Designing a minibinder against CGI121

The target is the EKC/KEOPS complex subunit CGI121 from Cicadellinae.

Target sequence: MAVVKINLFNDKTLSCVLLTSVKNTSFLKKQLITGKLKCALVKPSLIVDLFQLHIAANKSVLANSLGKLTTKSVYTEILFNLSISKNISQSLVKFGIDDTDSDLIVLSFGDDSEVADIMMQIEGEIMDMAKLEDFTNETVVCKTYKISDSELSVSSLINLVVSKISTKDFVNY

Starting binder: MSAYEDFLKRKLEAYNIIARVKFSKNPELIKEAKKLIPRLTGNPKDFDKVISETKKLGEKLDKEQ

Modelled complex:
Amino acid sequence: MAVVKINLFNDKTLSCVLLTSVKNTSFLKKQLITGKLKCALVKPSLIVDLFQLHIAANKSVLANSLGKLTTKSVYTEILFNLSISKNISQSLVKFGIDDTDSDLIVLSFGDDSEVADIMMQIEGEIMDMAKLEDFTNETVVCKTYKISDSELSVSSLINLVVSKISTKDFVNY
Amino acid sequence: MSAYEDFLKRKLEAYNIIARVKFSKNPELIKEAKKLIPRLTGNPKDFDKVISETKKLGEKLDKEQ
């Protein structure tokens, strides 16, 4: 299944699409900056599992519903929530795509029509989300989330990552 | 539903409650969350008990609204 949908707080639905061989990443970033593209574009190399995206997106929807976003939009908030850094700019640069990326995950709260419009703007190949593990760089994930070998000996990578995302506001990493 | 899928679903529910505590005005609820966090991470031996305690924290948050 190409589009994966995740049910969130307040009856919101997140649509997730994995793409490879993307040829127009610079154009997509321009469309994000100008507001002509309303989604998040995430680096797949830093994403271990859909559960990671679920947690980050739920935190965004919750903050948005309360009028308490830390960042300027519900989509930049997802990128911020994925990071353990409390620096907004560092978080957006780390988890958002850059001009040289050819693999990406699209995250959208839009309906099927809005998702279709986003997909029409991307020059790339849709991948089955089950293939996400082929894109994950576990070494970089461990470095990014400050996960030690001793932590990995007693828990899975996904459990450690989501624990850090979920507790970011209560502890220093 | 597999045991692993159930584990993740229950952990997700607990972490969503923890996320709500950030916006609580009651410092005692923040203190409760901080005590629960180390027990929710990893693969705790008392997972059912931790989930139950976290659900009770969620109920306290509901009463704030």

All structures and binding effects described here are computed, not measured.

Design 1. The binder mutations p.Leu12Ile, p.Tyr15Asn and p.Ile37Thr together rank far worse than the start. Originally, Leu12 rests against target Phe51, His54 and Ile55, Tyr15 covers target Val162, Ser163 and Ser166 while hydrogen-bonding to Ser163, and Ile37 meets target Thr167 and Phe170. The variant has no reliable placement, perhaps because the smaller, polar replacements remove too much hydrophobic surface.

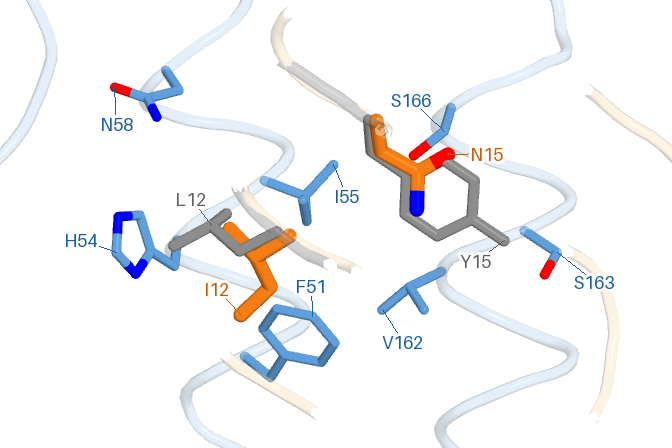
Mutations p.Tyr15Asn and p.Leu12Ile overlaid on the earlier pose near target Phe51, Ile55 and Ser163, with old side chains gray, new ones orange and target residues blue. These views use one predicted model apiece and draw its polar contacts as dashes; the description keeps to bonds found in a majority of the models.

Design 2. On its own, p.Val21Trp is predicted to destabilize the complex severely. Val21, in the binder's first helix, touches target Phe170. With tryptophan the model cannot settle on a binding mode, suggesting too little room for an indole.

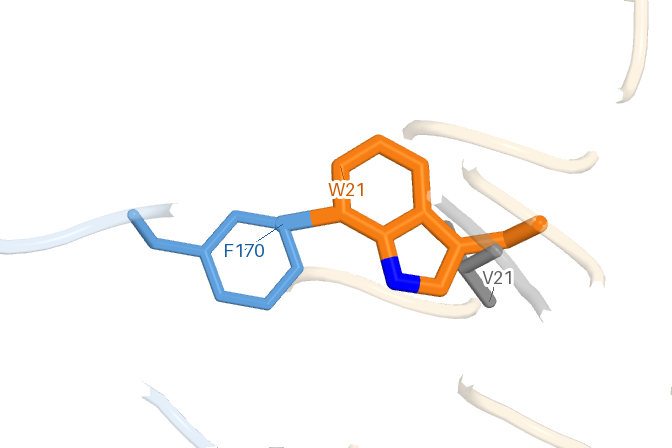
Mutation p.Val21Trp beside target Phe170.

Design 3. The mutation p.Leu8Phe is predicted to be tolerated, with no real gain. Both side chains lie against target Phe51, so either hydrophobic shape seems adequate. The starting binder remains the current lead.

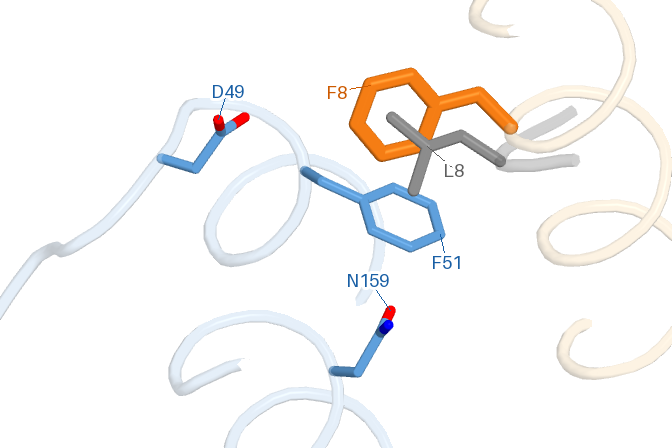
Mutation p.Leu8Phe with target Asp49, Phe51 and Asn159.

Design 4. With p.Phe23Tyr the modelled interaction gets stronger, and this becomes the current lead. Both rings contact target Leu62, Ala63, Leu66 and Lys68. The hydroxyl might suit the polar edge of this patch, but the unchanged contacts do not explain the gain.

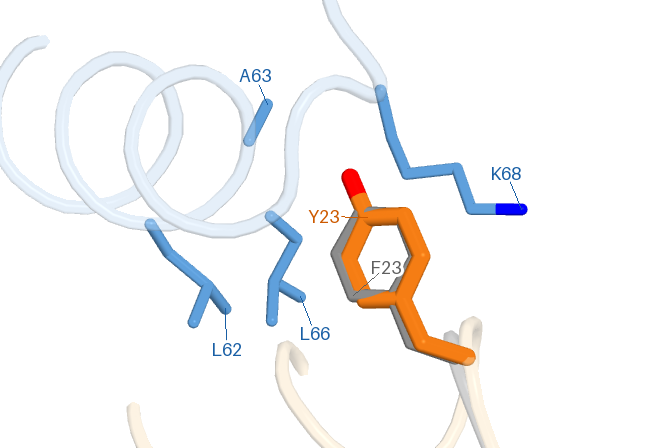
Mutation p.Phe23Tyr among target Leu62, Ala63, Leu66 and Lys68.

Design 5. Combining p.Leu12Lys, p.Arg20Thr and p.Lys22Phe is predicted to be very damaging. In the current lead, Arg20 lies along target Leu62 and Lys22 forms a salt bridge with target Asp169. The variant, which docks unconvincingly, removes that bridge's positive partner and puts a charge where Leu12 meets target Phe51 and Ile55. Either could contribute.

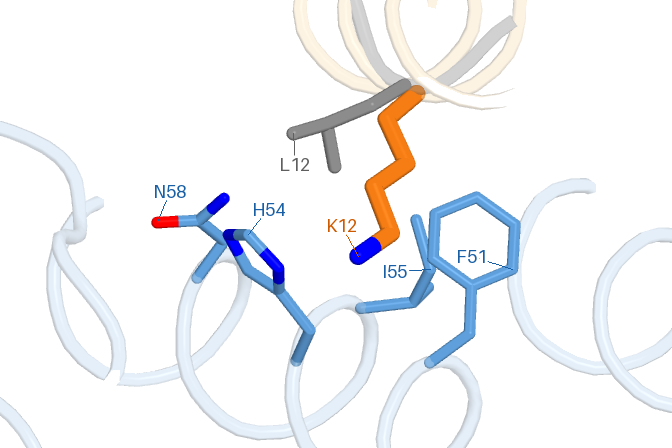
Mutation p.Leu12Lys overlaid on the earlier pose near target Phe51, His54 and Ile55.

Design 6. The set p.Lys11Gln, p.Leu12Phe and p.Tyr23Met ranks far worse. In the current lead, Lys11 hydrogen-bonds to target Asn159, but no dependable structure shows whether glutamine can do the same. Crowding at binder position 12 and loss of the ring beside target Leu62 and Leu66 are both plausible causes.

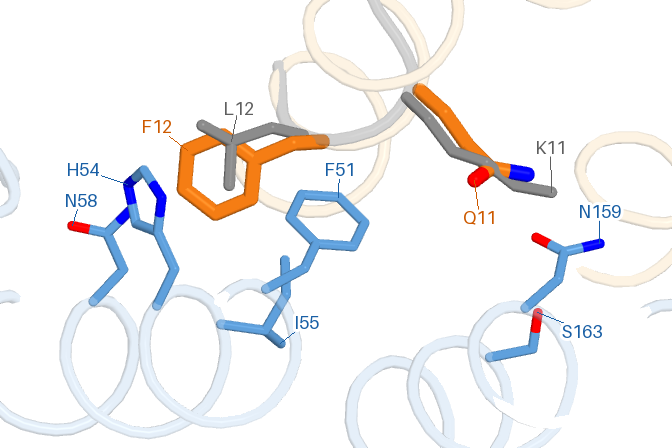
Mutations p.Leu12Phe and p.Lys11Gln overlaid on the earlier pose near target Phe51, Ile55 and Asn159.

Design 7. Together, p.Lys11Glu, p.Tyr15Asn and p.Gly42Ala are predicted to impair binding greatly. The binder's position becomes uncertain. Glutamate cannot replace Lys11 as a hydrogen-bond donor to target Asn159, and alanine may strain the binder loop at Gly42, which has no lasting target contact. Tyr15 is also removed in design 1, making its loss a suspect, though an unproven one.

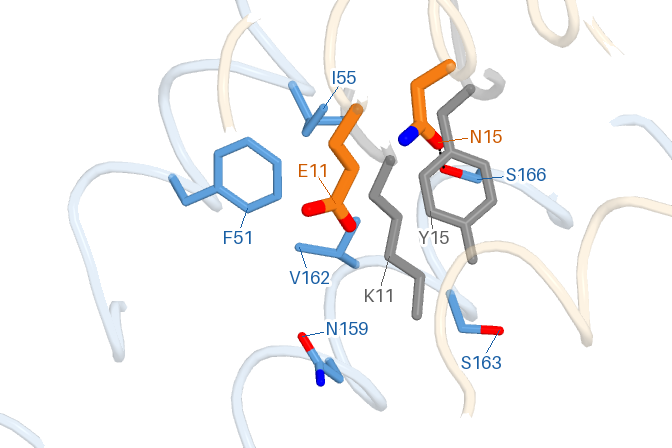
Mutations p.Tyr15Asn and p.Lys11Glu near target Asn159, Val162 and Ser163.

Design 8. The modelled interaction gets weaker with p.Leu12Glu. Glutamate keeps leucine's contacts with target Phe51, His54 and Ile55 and adds a hydrogen bond to His54. That bond probably fails to repay the cost of stripping water from a carboxylate beside hydrophobic side chains.

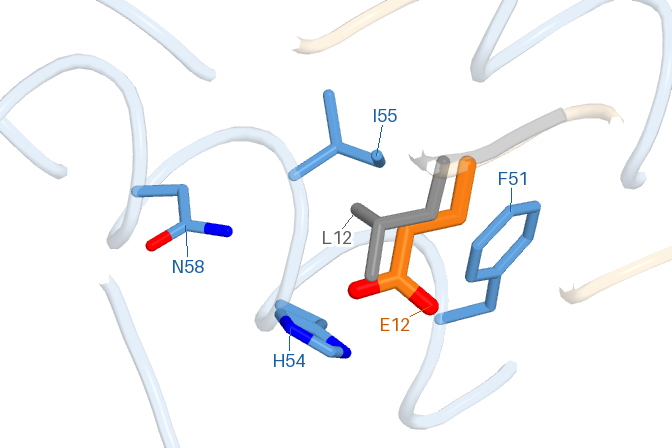
Mutation p.Leu12Glu against target Phe51, His54 and Ile55.

Design 9. A variant carrying p.Leu8Gln, p.Arg20Leu and p.Ile37Asn is predicted to destabilize the complex greatly. It has no trustworthy docked arrangement. Polar amides replace hydrophobic groups facing target Phe51 and Phe170, a likely penalty, although the simultaneous change beside target Leu62 prevents assigning blame.

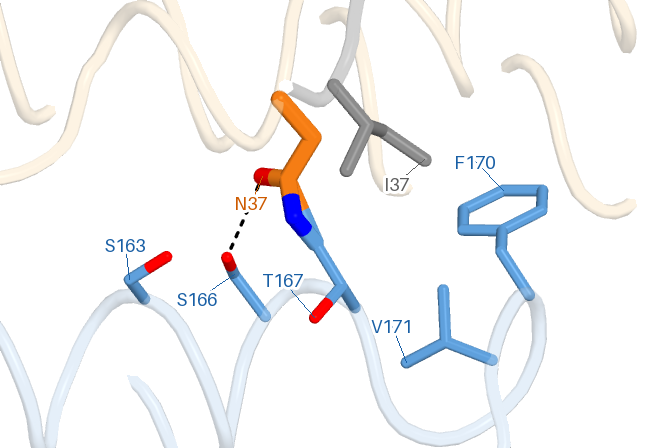
Mutation p.Ile37Asn near target Ser163, Thr167 and Phe170.

Design 10. The combination p.Lys11Met, p.Asn16Tyr and p.Thr41Ala is predicted to improve binding and becomes the current lead. Met11 gives up lysine's hydrogen bond to target Asn159 for a nonpolar contact with target Phe51. Where Asn16 touches only target Phe9, Tyr16 also reaches target Asn58 and Leu62 and hydrogen-bonds to Asn10. Binder position 41 moves from target Ser163 to Asn159, with a backbone hydrogen bond to target Ser155.

Elsewhere, binder Glu13 now meets target Phe9 and binder Ile30 meets Phe170. Binder Tyr15 trades target Ser163, including the hydrogen bond, for Ile55, while binder Ile37 leaves Thr167. Broader hydrophobic coverage may explain the gain, but no mutation can be credited separately.

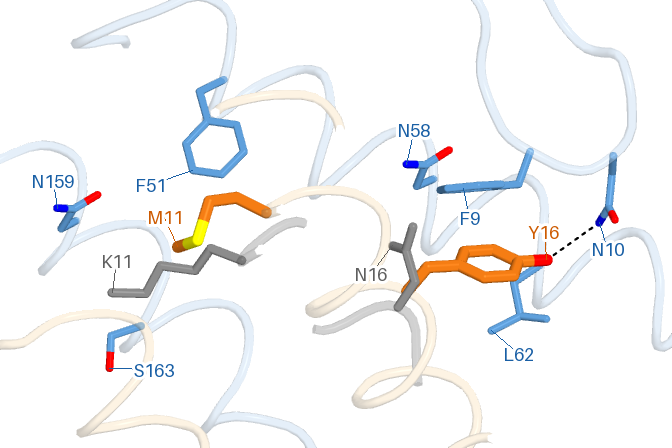
Mutations p.Asn16Tyr and p.Lys11Met with target Phe9, Asn10, Phe51, Asn58 and Leu62.

Design 11. Next, p.Ile30Lys ranks better and is carried forward. Like isoleucine, this second-helix lysine touches target Phe170, and binder Ile37 regains target Thr167. Lysine may offer its carbon chain to the ring while keeping its charge in water.

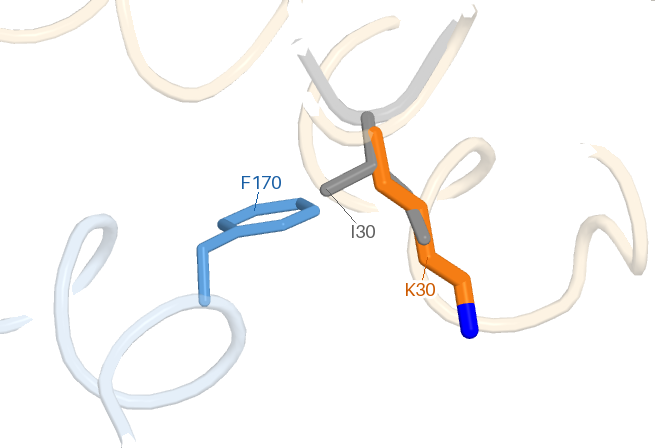
Mutation p.Ile30Lys beside target Phe170.

Design 12. The ranking hardly moves with p.Lys34Leu, so Lys34 stays. Both residues contact target Phe170, although binder Ile37 loses target Thr167 in the variant. Lysine's carbon chain apparently supplies enough nonpolar surface already.

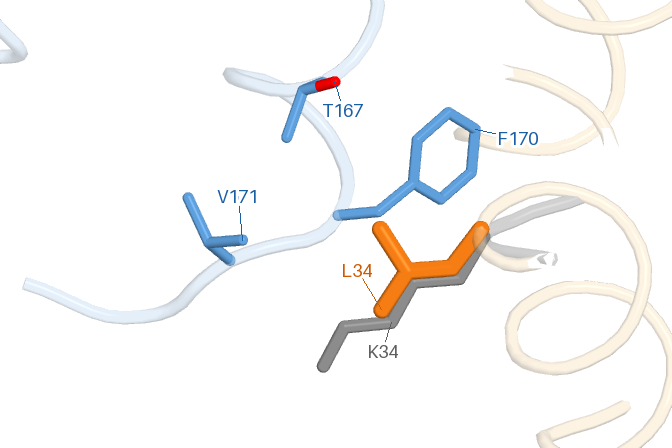
Mutation p.Lys34Leu with target Thr167, Phe170 and Val171.

Design 13. Introducing p.Leu12Tyr, p.Tyr23Ile and p.Pro38Leu is predicted to be highly damaging. No credible complex emerges. As in design 6, a ring enters the site by target Phe51 and His54 while another leaves the Leu62 patch. Binder Pro38 only grazes target Ser163, and the effect of replacing it is unresolved.

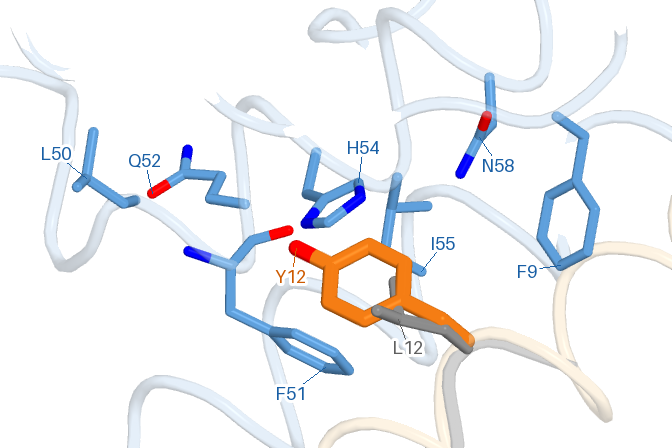
Mutation p.Leu12Tyr overlaid on the earlier pose near target Phe51, His54 and Ile55.

Design 14. The trio p.Leu12Ala, p.Lys22Ser and p.Thr54Val is predicted to be tolerated but does not displace the current lead. Ala12 keeps only target His54. Ser22 touches target Asp169 and Phe170 without a salt bridge, and binder position 54, in the third helix, remains off the interface. Binder Val21 loses target Phe170 and binder Ile37 loses Thr167. Neither Leu12 nor the salt bridge appears essential in this combination.

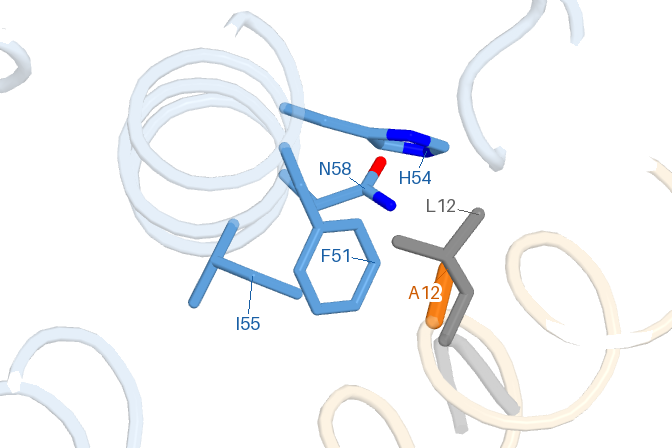
Mutation p.Leu12Ala with target Phe51, His54 and Ile55.

Design 15. The modelled interaction gets much weaker with p.Tyr23Ala alone. A methyl group cannot span target Leu62, Ala63, Leu66 and Lys68 as the ring does, and the binder's placement becomes doubtful. This suggests an anchoring role for the ring, which could also account for designs 6 and 13.

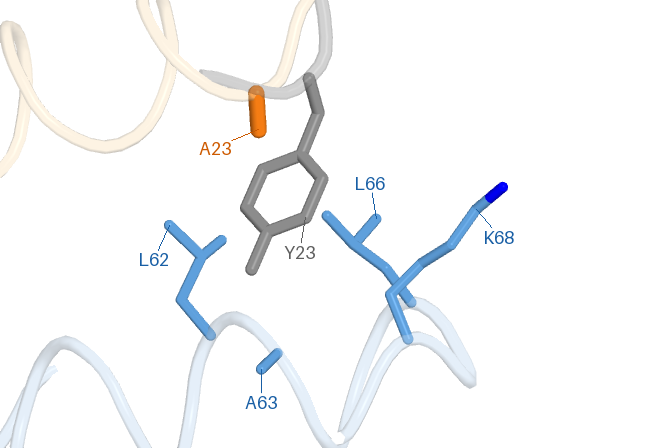
Mutation p.Tyr23Ala overlaid on the earlier pose near target Leu62, Ala63, Leu66 and Lys68.

Design 16. Jointly, p.Ile18Leu, p.Arg20Met and p.Lys22Leu rank far worse. The original residues contact target Phe170, Leu62 and Asp169 respectively, while the variant gives no reliable geometry. Losing the salt bridge seems an incomplete explanation given design 14. Putting leucine beside the aspartate, or losing Arg20, may matter more.

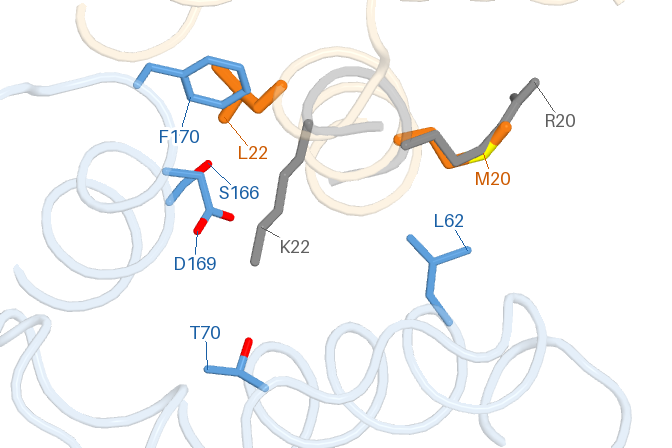
Mutations p.Lys22Leu and p.Arg20Met overlaid on the earlier pose near target Leu62, Asp169 and Phe170.

Design 17. The mutations p.Phe7Tyr, p.Leu12Ala and p.Ile18Phe are predicted to be advantageous together, giving a new current lead. Phe7 has no persistent target contact, whereas Tyr7 hydrogen-bonds to target Asn159. Ala12 retains only target Phe51, and Phe18 merely brushes target Ser166 and Phe170, where Ile18 sits firmly against the latter. The new hydrogen bond is a plausible source of the gain, but it is not tested alone.

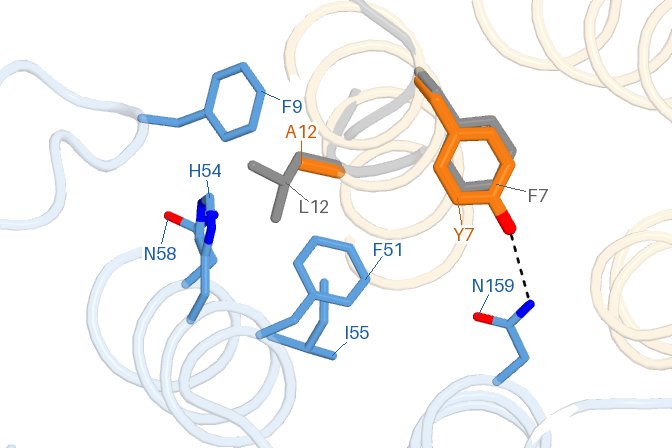
Mutations p.Leu12Ala and p.Phe7Tyr near target Phe51, His54 and Asn159.

Design 18. Adding p.Glu13Asp, p.Tyr15Leu and p.Arg20His is predicted to impair binding substantially. The shorter Asp13 no longer reaches target Phe9. Leu15 keeps target Ile55 and Ser166 but loses Val162 and Ser163, while His20 still meets target Leu62. Binder Tyr16 also loses its hydrogen bond to target Asn10. Shorter side chains seem to leave this surface poorly covered.

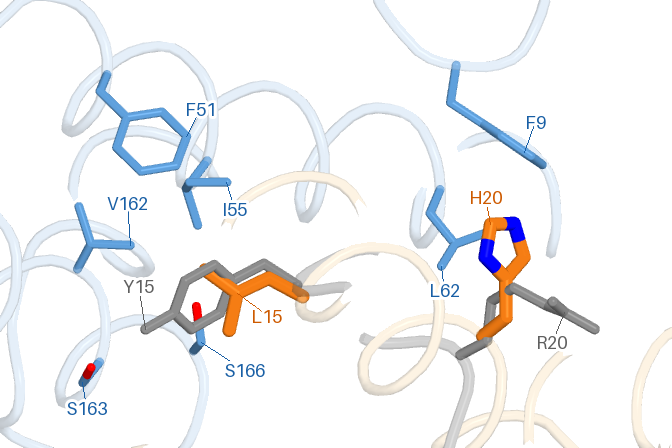
Mutations p.Tyr15Leu and p.Arg20His with target Ile55, Leu62, Val162 and Ser166.

Design 19. With p.Ala33Phe, the binder ranks far worse. Phenylalanine touches target Phe170 as alanine does, but binder Lys30 loses that ring and binder Ile37 loses target Ser163 and Ser166. The added bulk probably wedges the second helix away.

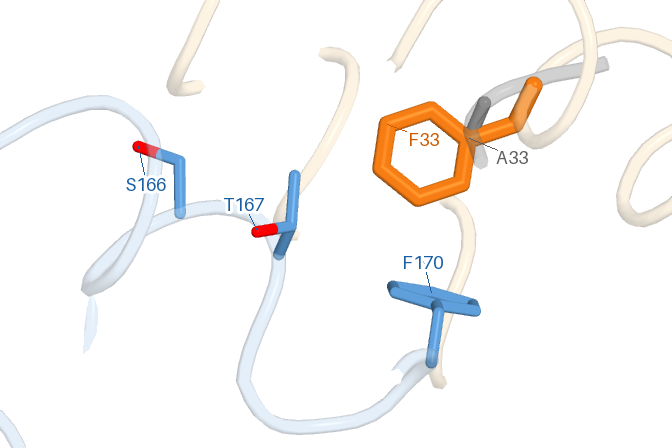
Mutation p.Ala33Phe with target Ser166, Thr167 and Phe170.

The best binder overall is design 17, which ranks far better than the start and has a confidently predicted interface. It carries p.Phe7Tyr, p.Lys11Met, p.Leu12Ala, p.Asn16Tyr, p.Ile18Phe, p.Phe23Tyr, p.Ile30Lys and p.Thr41Ala.

Final binder: MSAYEDYLKRMAEAYYIFARVKYSKNPELKKEAKKLIPRLAGNPKDFDKVISETKKLGEKLDKEQ

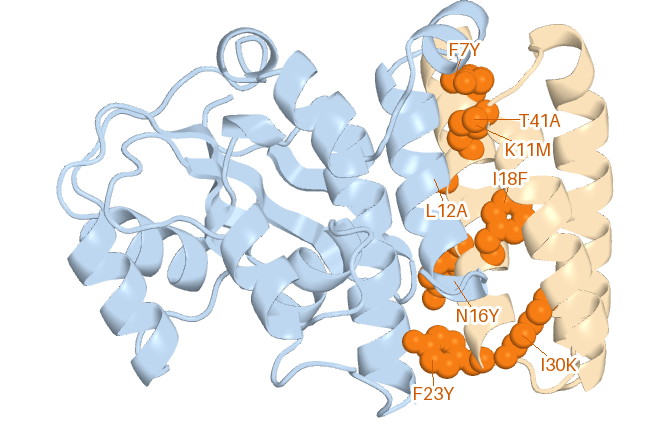
The final complex, with the target pale blue, the binder pale orange and side chains differing from the start as orange spheres.

The predictions favor an aromatic ring at binder position 23, preferably tyrosine, against target Leu62, Ala63, Leu66 and Lys68. They also favor Tyr15 across target Ile55, Val162, Ser163 and Ser166, and Tyr16 between target Phe9, Asn58 and Leu62, though both are judged only in combinations. Target Phe51 suits nonpolar residues at binder positions 8, 11 and 12. Target Phe170 suits compact Val21 and Ala33, surrounded by the binder's Ile37, Lys30 and Lys34.

The best model's polar links run from binder Tyr7 to target Asn159, Tyr16 to Asn10, the Ala41 backbone to Ser155, and Lys22 to Asp169, the last apparently dispensable. The clearest things to avoid are large rings at binder positions 21 and 33, glutamate at 12 and alanine at 23. Replacing binder Tyr15 or Arg20 also looks risky, since every combination that does so ranks far worse.